Biochemist: The target is CutC, a PF03932 family protein from Bacteroidota: MSANQILTEIAVFTPESALTAAAAGANRIELCSGYAEGGLSPSAATIQYVKTKVNIPVHVMIRPRTGDFVYSETEKEIILQDIAFCKSAGVEGVVLGALSPHGGIDKEFTARAVKEAHPMEVTFHRAFDLCSDLSGALEDLITCGVKRVLTSGGKPTVILGEKEIAELVDQAADRIIILPGGGIQADTITAFIKNTGVKEIHFSAKRLIKGKAKEKKGIKLTAEGEVSDYTWYECDGEKVKAMREVLSEVELLNL

The starting nanobody, numbered sequentially along its chain, is: EVQLVESGGGLVQPGGSLRLSCAASGFTISDYLMHWVRQAPGKGLEWIGRITDSGITYYAPSLKSLVTISRDNSKNTLYLQMNSLRAEDTATYYCVRVDDGPGYRPNFHWGQGTTVTVSS

The two are predicted to dock like this:
Amino acid sequence: MSANQILTEIAVFTPESALTAAAAGANRIELCSGYAEGGLSPSAATIQYVKTKVNIPVHVMIRPRTGDFVYSETEKEIILQDIAFCKSAGVEGVVLGALSPHGGIDKEFTARAVKEAHPMEVTFHRAFDLCSDLSGALEDLITCGVKRVLTSGGKPTVILGEKEIAELVDQAADRIIILPGGGIQADTITAFIKNTGVKEIHFSAKRLIKGKAKEKKGIKLTAEGEVSDYTWYECDGEKVKAMREVLSEVELLNL
Amino acid sequence: EVQLVESGGGLVQPGGSLRLSCAASGFTISDYLMHWVRQAPGKGLEWIGRITDSGITYYAPSLKSLVTISRDNSKNTLYLQMNSLRAEDTATYYCVRVDDGPGYRPNFHWGQGTTVTVSS
Repeated sequence: MSANQILTEIAVFTPESALTAAAAGANRIELCSGYAEGGLSPSAATIQYVKTKVNIPVHVMIRPRTGDFVYSETEKEIILQDIAFCKSAGVEGVVLGALSPHGGIDKEFTARAVKEAHPMEVTFHRAFDLCSDLSGALEDLITCGVKRVLTSGGKPTVILGEKEIAELVDQAADRIIILPGGGIQADTITAFIKNTGVKEIHFSAKRLIKGKAKEKKGIKLTAEGEVSDYTWYECDGEKVKAMREVLSEVELLNL
Repeated sequence: EVQLVESGGGLVQPGGSLRLSCAASGFTISDYLMHWVRQAPGKGLEWIGRITDSGITYYAPSLKSLVTISRDNSKNTLYLQMNSLRAEDTATYYCVRVDDGPGYRPNFHWGQGTTVTVSS
């Protein structure tokens, strides 16, 4: 396995965006719904469709609701059933995160989820950044058998969390993959990779789409947020391709 | 078989200019991201710039005003124009093709290199 190449994971929120990201050279897809909500579980039909149409690994977001990550027993059962569905659909991984009410990893449930997911890989998402002790949480995830943690180092963006991410990479010692995400940008990523030693990156490459529908005044169906009833975000394949090109500057020097 | 052959190196005086060529065979050069990279004697590799398949160029900040990357698609050839050459530009110069390798990882095809010596 080449340790010197940087893998890209693209967060996508529609099936068309998954196709665009794969065609533009993404290494892996994080398939979600609910862009305005920060990513929720996509529909079964979306999962099946995307898995049959792309030739790169698909990791599926398993997140049943907005709000915090301290789940009820009912919600935990739904998470486990969604994991089982993803396994039956042949996807390569799932993305999840469950916390205790006390600022730590829900270790018992996370271990159950990893066991249910096997042989799919499990990525623990940015709920990790909400933990009070990131170093201790990292060890808990390793013990649970989590393959990857998505993190901005406990900061709003990866650039602000660069030091923390570098420390997590050193602590991980290849036992778990540190996946930086949150504010990844082409103009800063090469220095960030050099300074942290990360081997994978996670970003969304988005553009705003204006739909074809004629707008009707006086009616709103969406809650207050970034998008209207007439717009949404799709993957911008040119941004995916541009990031691949920037990363090759670093990769070729390390070969 | 993919091949990249650099040429046009040699001895040049400080302040001079030189154009390096990279003749490509086994593929169409305008279909790929291409880089120029150099290695000064006893030093590590240094990235000079790249040209995208659509023809957009990017350069290392320290070299941006001194070099120009271009290509001639009818000759399947990549060029590096270097101006205002300095002793520190003495190096072996390589062109590099980027494509996808196994497992969605980049694959790099290197030329043999051409040596530029800047000396009075």

Structural biologist: Every structure here is a computed model of the nanobody with its target, and every outcome is predicted from those models rather than measured.

Biochemist: What does the first trial, D53→R in the binder's CDR2, do?

Structural biologist: D53 forms a salt bridge with target K241 but lies near negatively charged E245. The mutation ranks better and is kept. The arginine finds no stable partner, so the benefit probably comes from removing repulsion.

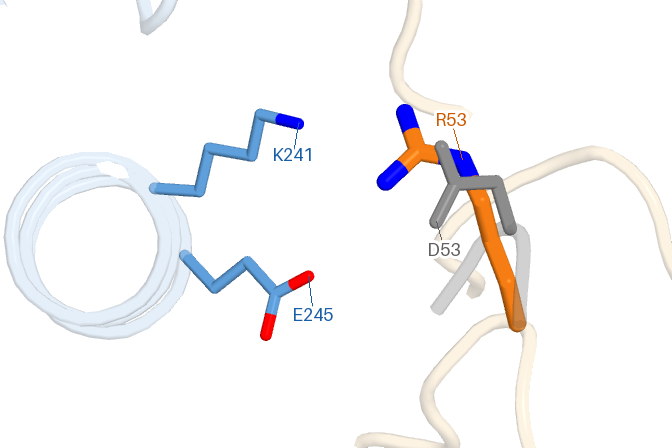
D53→R near target K241 and E245, with the old side chain gray, the new one orange and target residues blue. The close-ups each come from a single predicted structure, whose polar contacts are dashed; a bond that most other predictions lack is treated as absent in the text.

Biochemist: What about L33→R in CDR1 together with F108→Y in CDR3?

Structural biologist: L33 rests against target E245, and F108 against target S248, E251 and L252. The pair ranks far worse and is dropped. The model cannot place this binder reliably, so contacts offer no explanation, and neither mutation can be blamed individually.

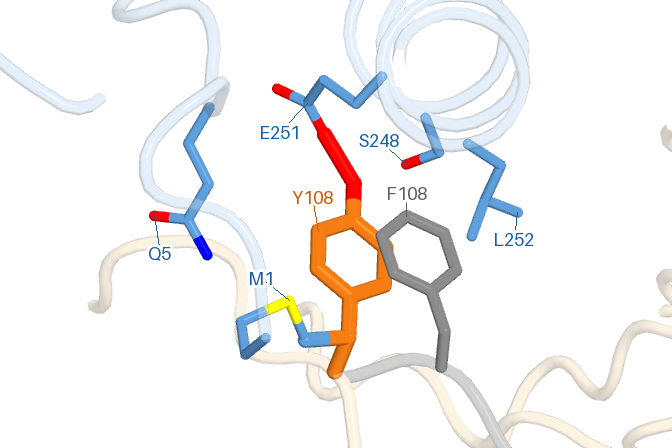
F108→Y with target M1, Q5, S248, E251 and L252.

Biochemist: And P106→S in CDR3?

Structural biologist: The proline leans on target Q5. With serine, the design ranks far better and becomes the best design so far. S106 hydrogen-bonds to target E251 and pairs backbones with target A3, while binder Y104 pairs backbones with target Q5. Serine has the backbone NH and flexibility that proline lacks, which may help CDR3 align with the target's N-terminal stretch.

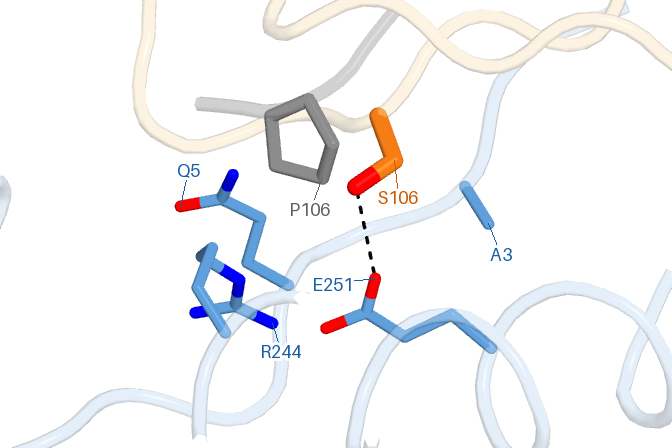
P106→S with target A3, Q5, R244 and E251.

Biochemist: How does T52→N in CDR2 fare?

Structural biologist: T52 only grazes target E245. Asparagine ranks better and is carried forward. It sits against E245 and hydrogen-bonds to it, presumably because its amide reaches farther than threonine's hydroxyl.

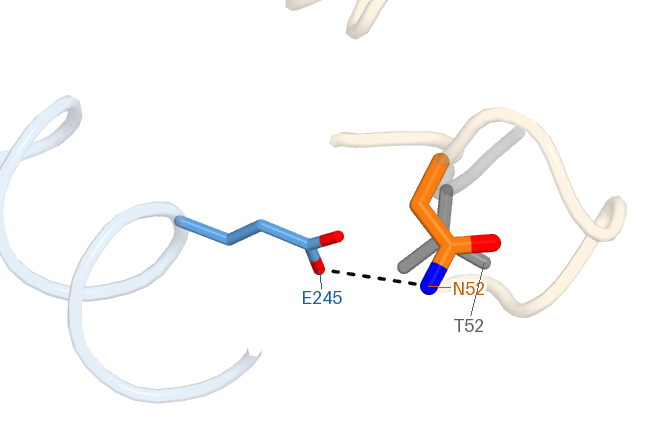
T52→N beside target E245.

Biochemist: What happens with S106→T?

Structural biologist: The serine bonds to target A3 and E251. Threonine ranks far worse, so serine stays. A hydrogen bond to target R244 replaces both bonds, and binder Y104 loses its backbone pairing with target Q5. The branched side chain may disturb this loop arrangement.

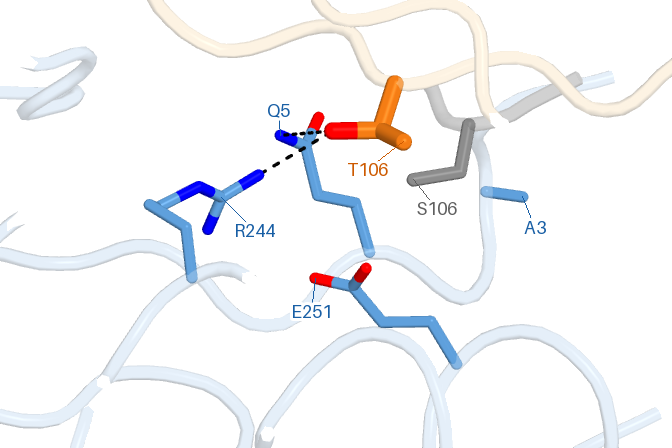
S106→T with target A3, Q5, R244 and E251.

Biochemist: And Y104→G, in the same loop?

Structural biologist: Besides pairing with target Q5, Y104 lies against target L7 and N27. This trial ranks far worse and is set aside. Glycine still hydrogen-bonds to Q5, but the ring's packing disappears, as do the bonds from binder D100 to target Q5 and binder R105 to target S2. The new contacts apparently do not compensate.

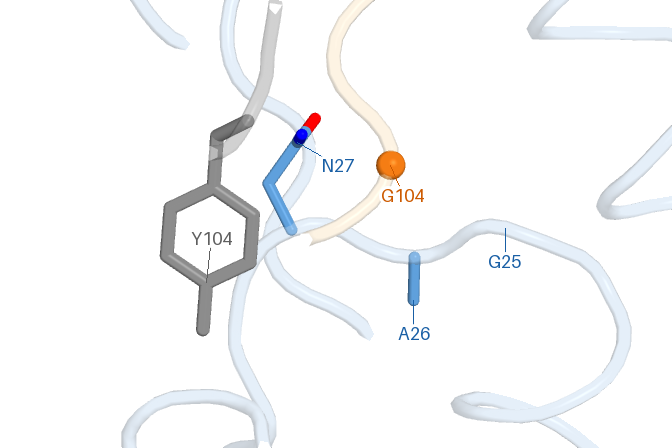
Y104→G near target G25, A26 and N27, with the old binder overlaid on the new pose.

Biochemist: What does L33→V do?

Structural biologist: L33 touches target E245. The valine version ranks far worse, and leucine remains. Valine touches E245 too, so the contacts do not explain the drop.

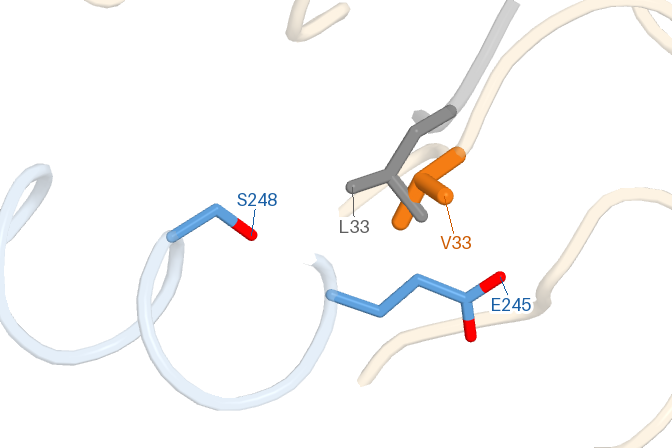
L33→V with target E245 and S248.

Biochemist: How about D100→T in CDR3?

Structural biologist: D100 hydrogen-bonds to target Q5. Threonine ranks worse and is not kept. It has no consistent target contact, and the backbone pairing between binder Y104 and target Q5 goes, suggesting that aspartate helps support this loop shape.

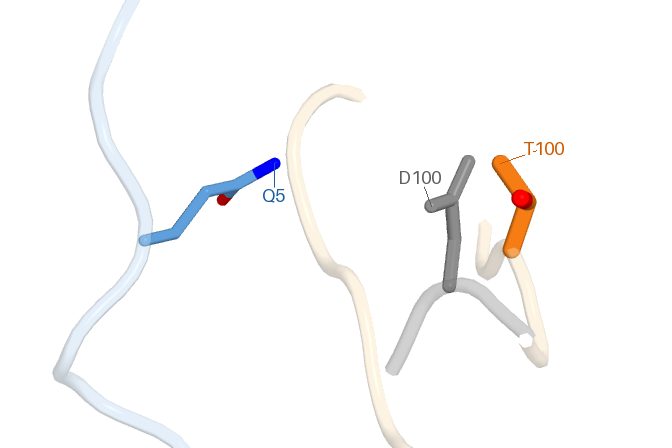
D100→T beside target Q5.

Biochemist: And I56→A in the binder's CDR2?

Structural biologist: This isoleucine has no lasting contact with the target. Alanine ranks far worse, so isoleucine stays. Alanine makes none either, though several CDR3 contacts shift. An effect on the nanobody's own shape is possible, but no direct contact accounts for the result.

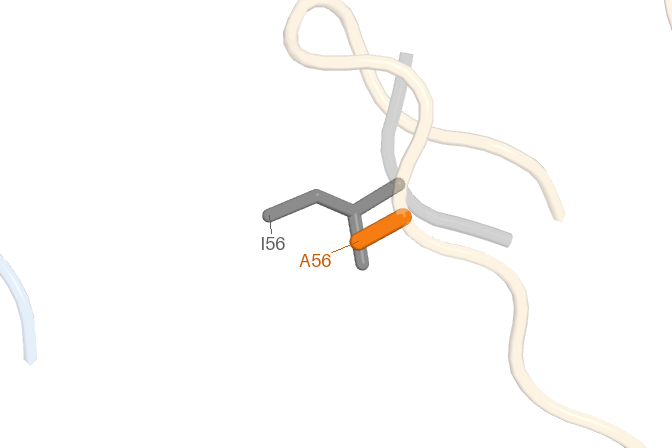
I56→A, with no target residue close enough to draw.

Biochemist: What comes of R105→V in CDR3?

Structural biologist: R105 hydrogen-bonds to target S2 and N4 and lies along S2 and A3. The mutation ranks far worse and is discarded. Valine touches target Q5 instead, and binder Y104 loses its pairing with Q5 and its contact with target L7. A short, nonpolar side chain probably cannot replace arginine's reach and hydrogen bonds.

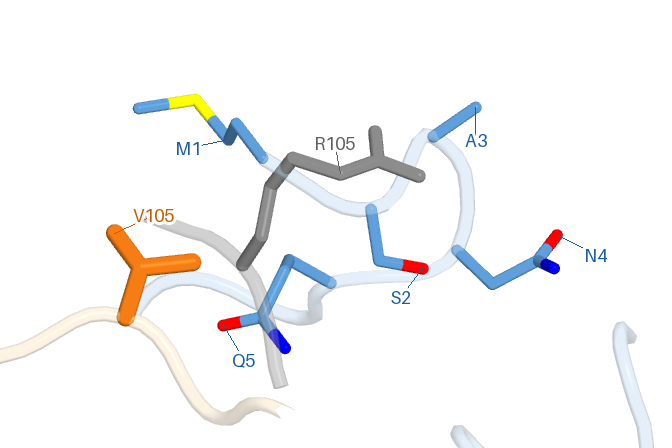
R105→V with target M1, S2, A3, N4 and Q5.

Biochemist: Back in CDR2, what about N52→R?

Structural biologist: N52 hydrogen-bonds to target E245. Arginine ranks far worse, leaving asparagine in place. It forms a salt bridge with E245, but CDR3 loses contacts with target Q5 and L7. Accommodating the longer side chain may shift the binder at a cost the charge pair cannot repay.

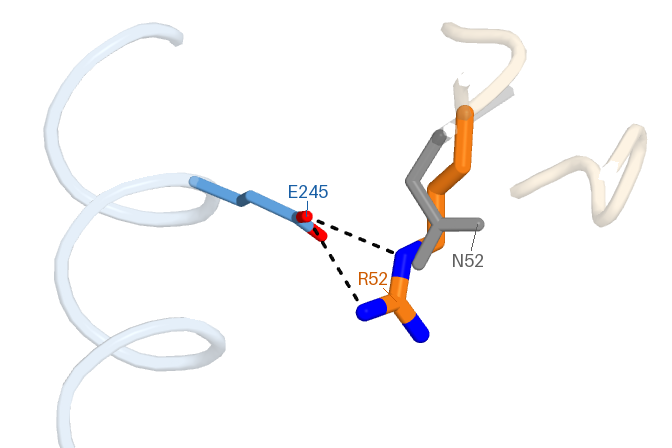
N52→R beside target E245.

Biochemist: What if L33→V and Y104→G come together?

Structural biologist: L33 contacts target E245, and Y104 contacts target Q5, L7 and N27. Together the mutations rank far worse, as each does alone, and the pair is dropped. Valine still touches E245, and glycine makes backbone hydrogen bonds with Q5 and N27, but neither seems to repair what the other costs.

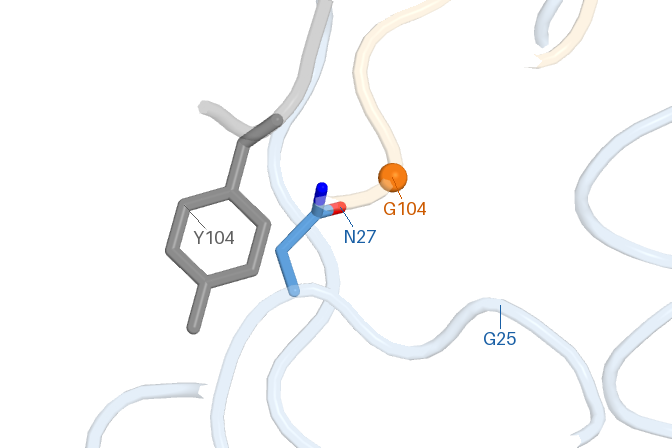
Y104→G near target G25 and N27, with the old binder overlaid on the new pose.

Biochemist: And D100→F together with Y104→G?

Structural biologist: Both old residues bond to target Q5, and Y104 also touches target L7 and N27. This combination ranks better and becomes the best design so far. F100 lies against target R244 and E245, while the G104 backbone hydrogen-bonds to target Q5, N27 and R244. Binder R50 adds a salt bridge with target E245.

Since Y104→G alone ranks far worse, phenylalanine makes the difference in this glycine-containing loop. Its ring may anchor on the hydrocarbon stems of those charged residues while glycine lets the backbone settle close. Whether D100→F helps alone is untested.

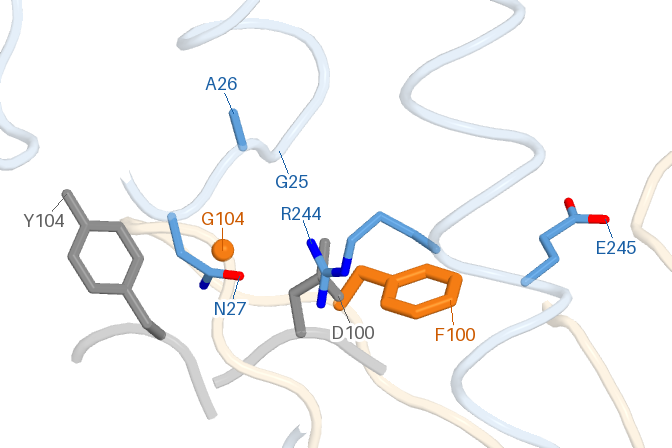
D100→F and Y104→G with target G25, A26, N27, R244 and E245, the old binder overlaid on the new pose.

Biochemist: From there, what does G104→D do?

Structural biologist: The glycine backbone bonds to target Q5, N27 and R244. Aspartate ranks worse, so glycine is retained. Only the Q5 bond survives, perhaps because a side chain restricts the backbone shape this arrangement needs.

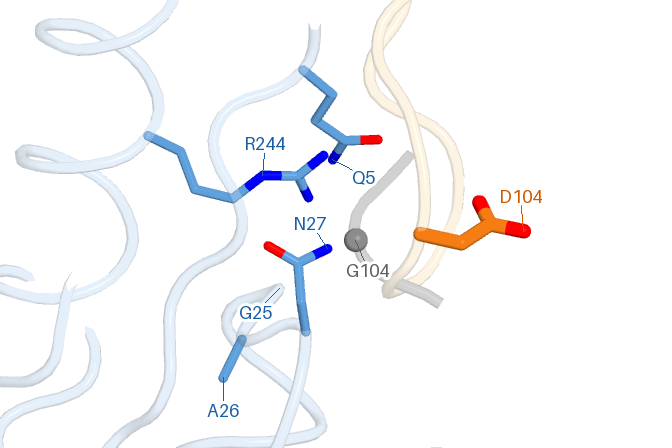
G104→D with target Q5, G25, A26, N27 and R244.

Biochemist: How do V98→S and F100→Q fare together in CDR3?

Structural biologist: V98 sits against target S248, and F100 against target R244 and E245. The result ranks far worse and is not adopted. Serine scarcely reaches S248, and glutamine keeps only R244. Lost hydrophobic packing is a likely cause, though the two effects cannot be separated.

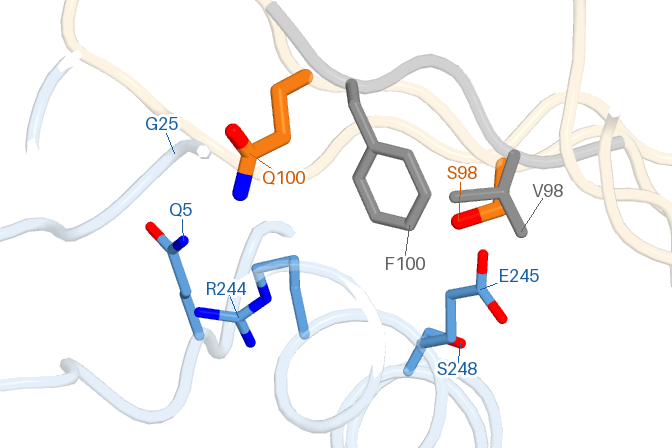
V98→S and F100→Q with target Q5, G25, R244, E245 and S248.

Biochemist: What about S106→T in the present loop?

Structural biologist: S106 now hydrogen-bonds to target R244. Threonine ranks about the same, and serine stays. T106 makes a backbone hydrogen bond with target Q5 instead. Serine's earlier bonds to target A3 and E251 are already gone, which may be why the same mutation is now tolerated.

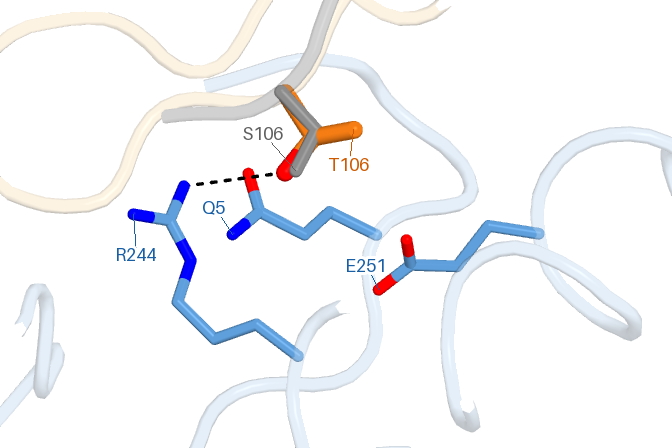
S106→T with target Q5, R244 and E251.

Biochemist: And F108→N?

Structural biologist: F108 covers target S248, E251 and L252. With asparagine the design ranks worse, so the ring stays. Only the L252 contact remains, suggesting that a small polar side chain covers too little of this helix.

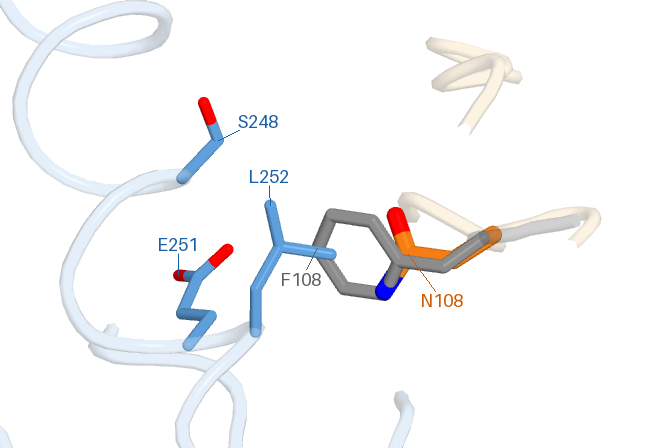
F108→N with target S248, E251 and L252.

Biochemist: Which design is best overall?

Structural biologist: The one carrying T52→N, D53→R, D100→F, Y104→G and P106→S. It ranks far better than the start, and its interface is predicted with confidence: EVQLVESGGGLVQPGGSLRLSCAASGFTISDYLMHWVRQAPGKGLEWIGRINRSGITYYAPSLKSLVTISRDNSKNTLYLQMNSLRAEDTATYYCVRVDFGPGGRSNFHWGQGTTVTVSS

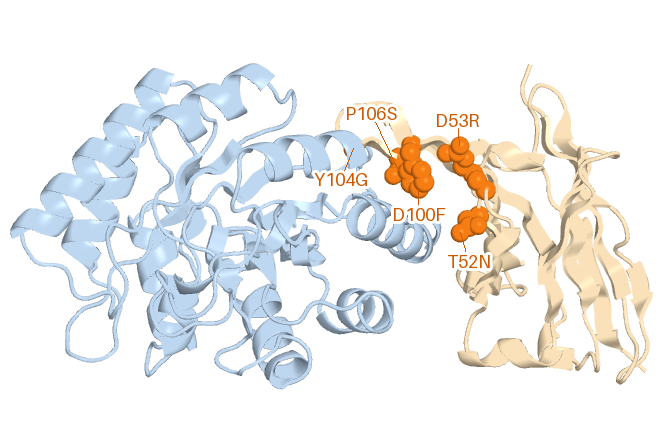
The final complex, with the target pale blue, the binder pale orange and side chains that differ from the start as orange spheres.

Biochemist: So what does this target want from a binder?

Structural biologist: The predictions favor hydrophobic cover along the target's C-terminal helix. Binder F100 lies on target R244 and E245, while binder L45, W47, V96, V98, F108 and W110 cover the stretch from target S248 to L253. Polar partners complete that surface: binder H35 bonds to target S248, and binder R50 pairs with target E245 and E249. Nearby, the binder does better with asparagine at 52 and with arginine replacing the acid at 53.

In CDR3, the predictions favor glycine at 104 when phenylalanine occupies 100, with the loop's backbone bonding to target Q5, N27 and R244, and a small hydroxyl side chain at 106. They disfavor small polar replacements at the packing positions, arginine at binder position 52 and, in the designs where it is tried, shortening binder L33, I56 or R105. The loop's residues are best judged together, since the same mutation can rank very differently once its neighbors change.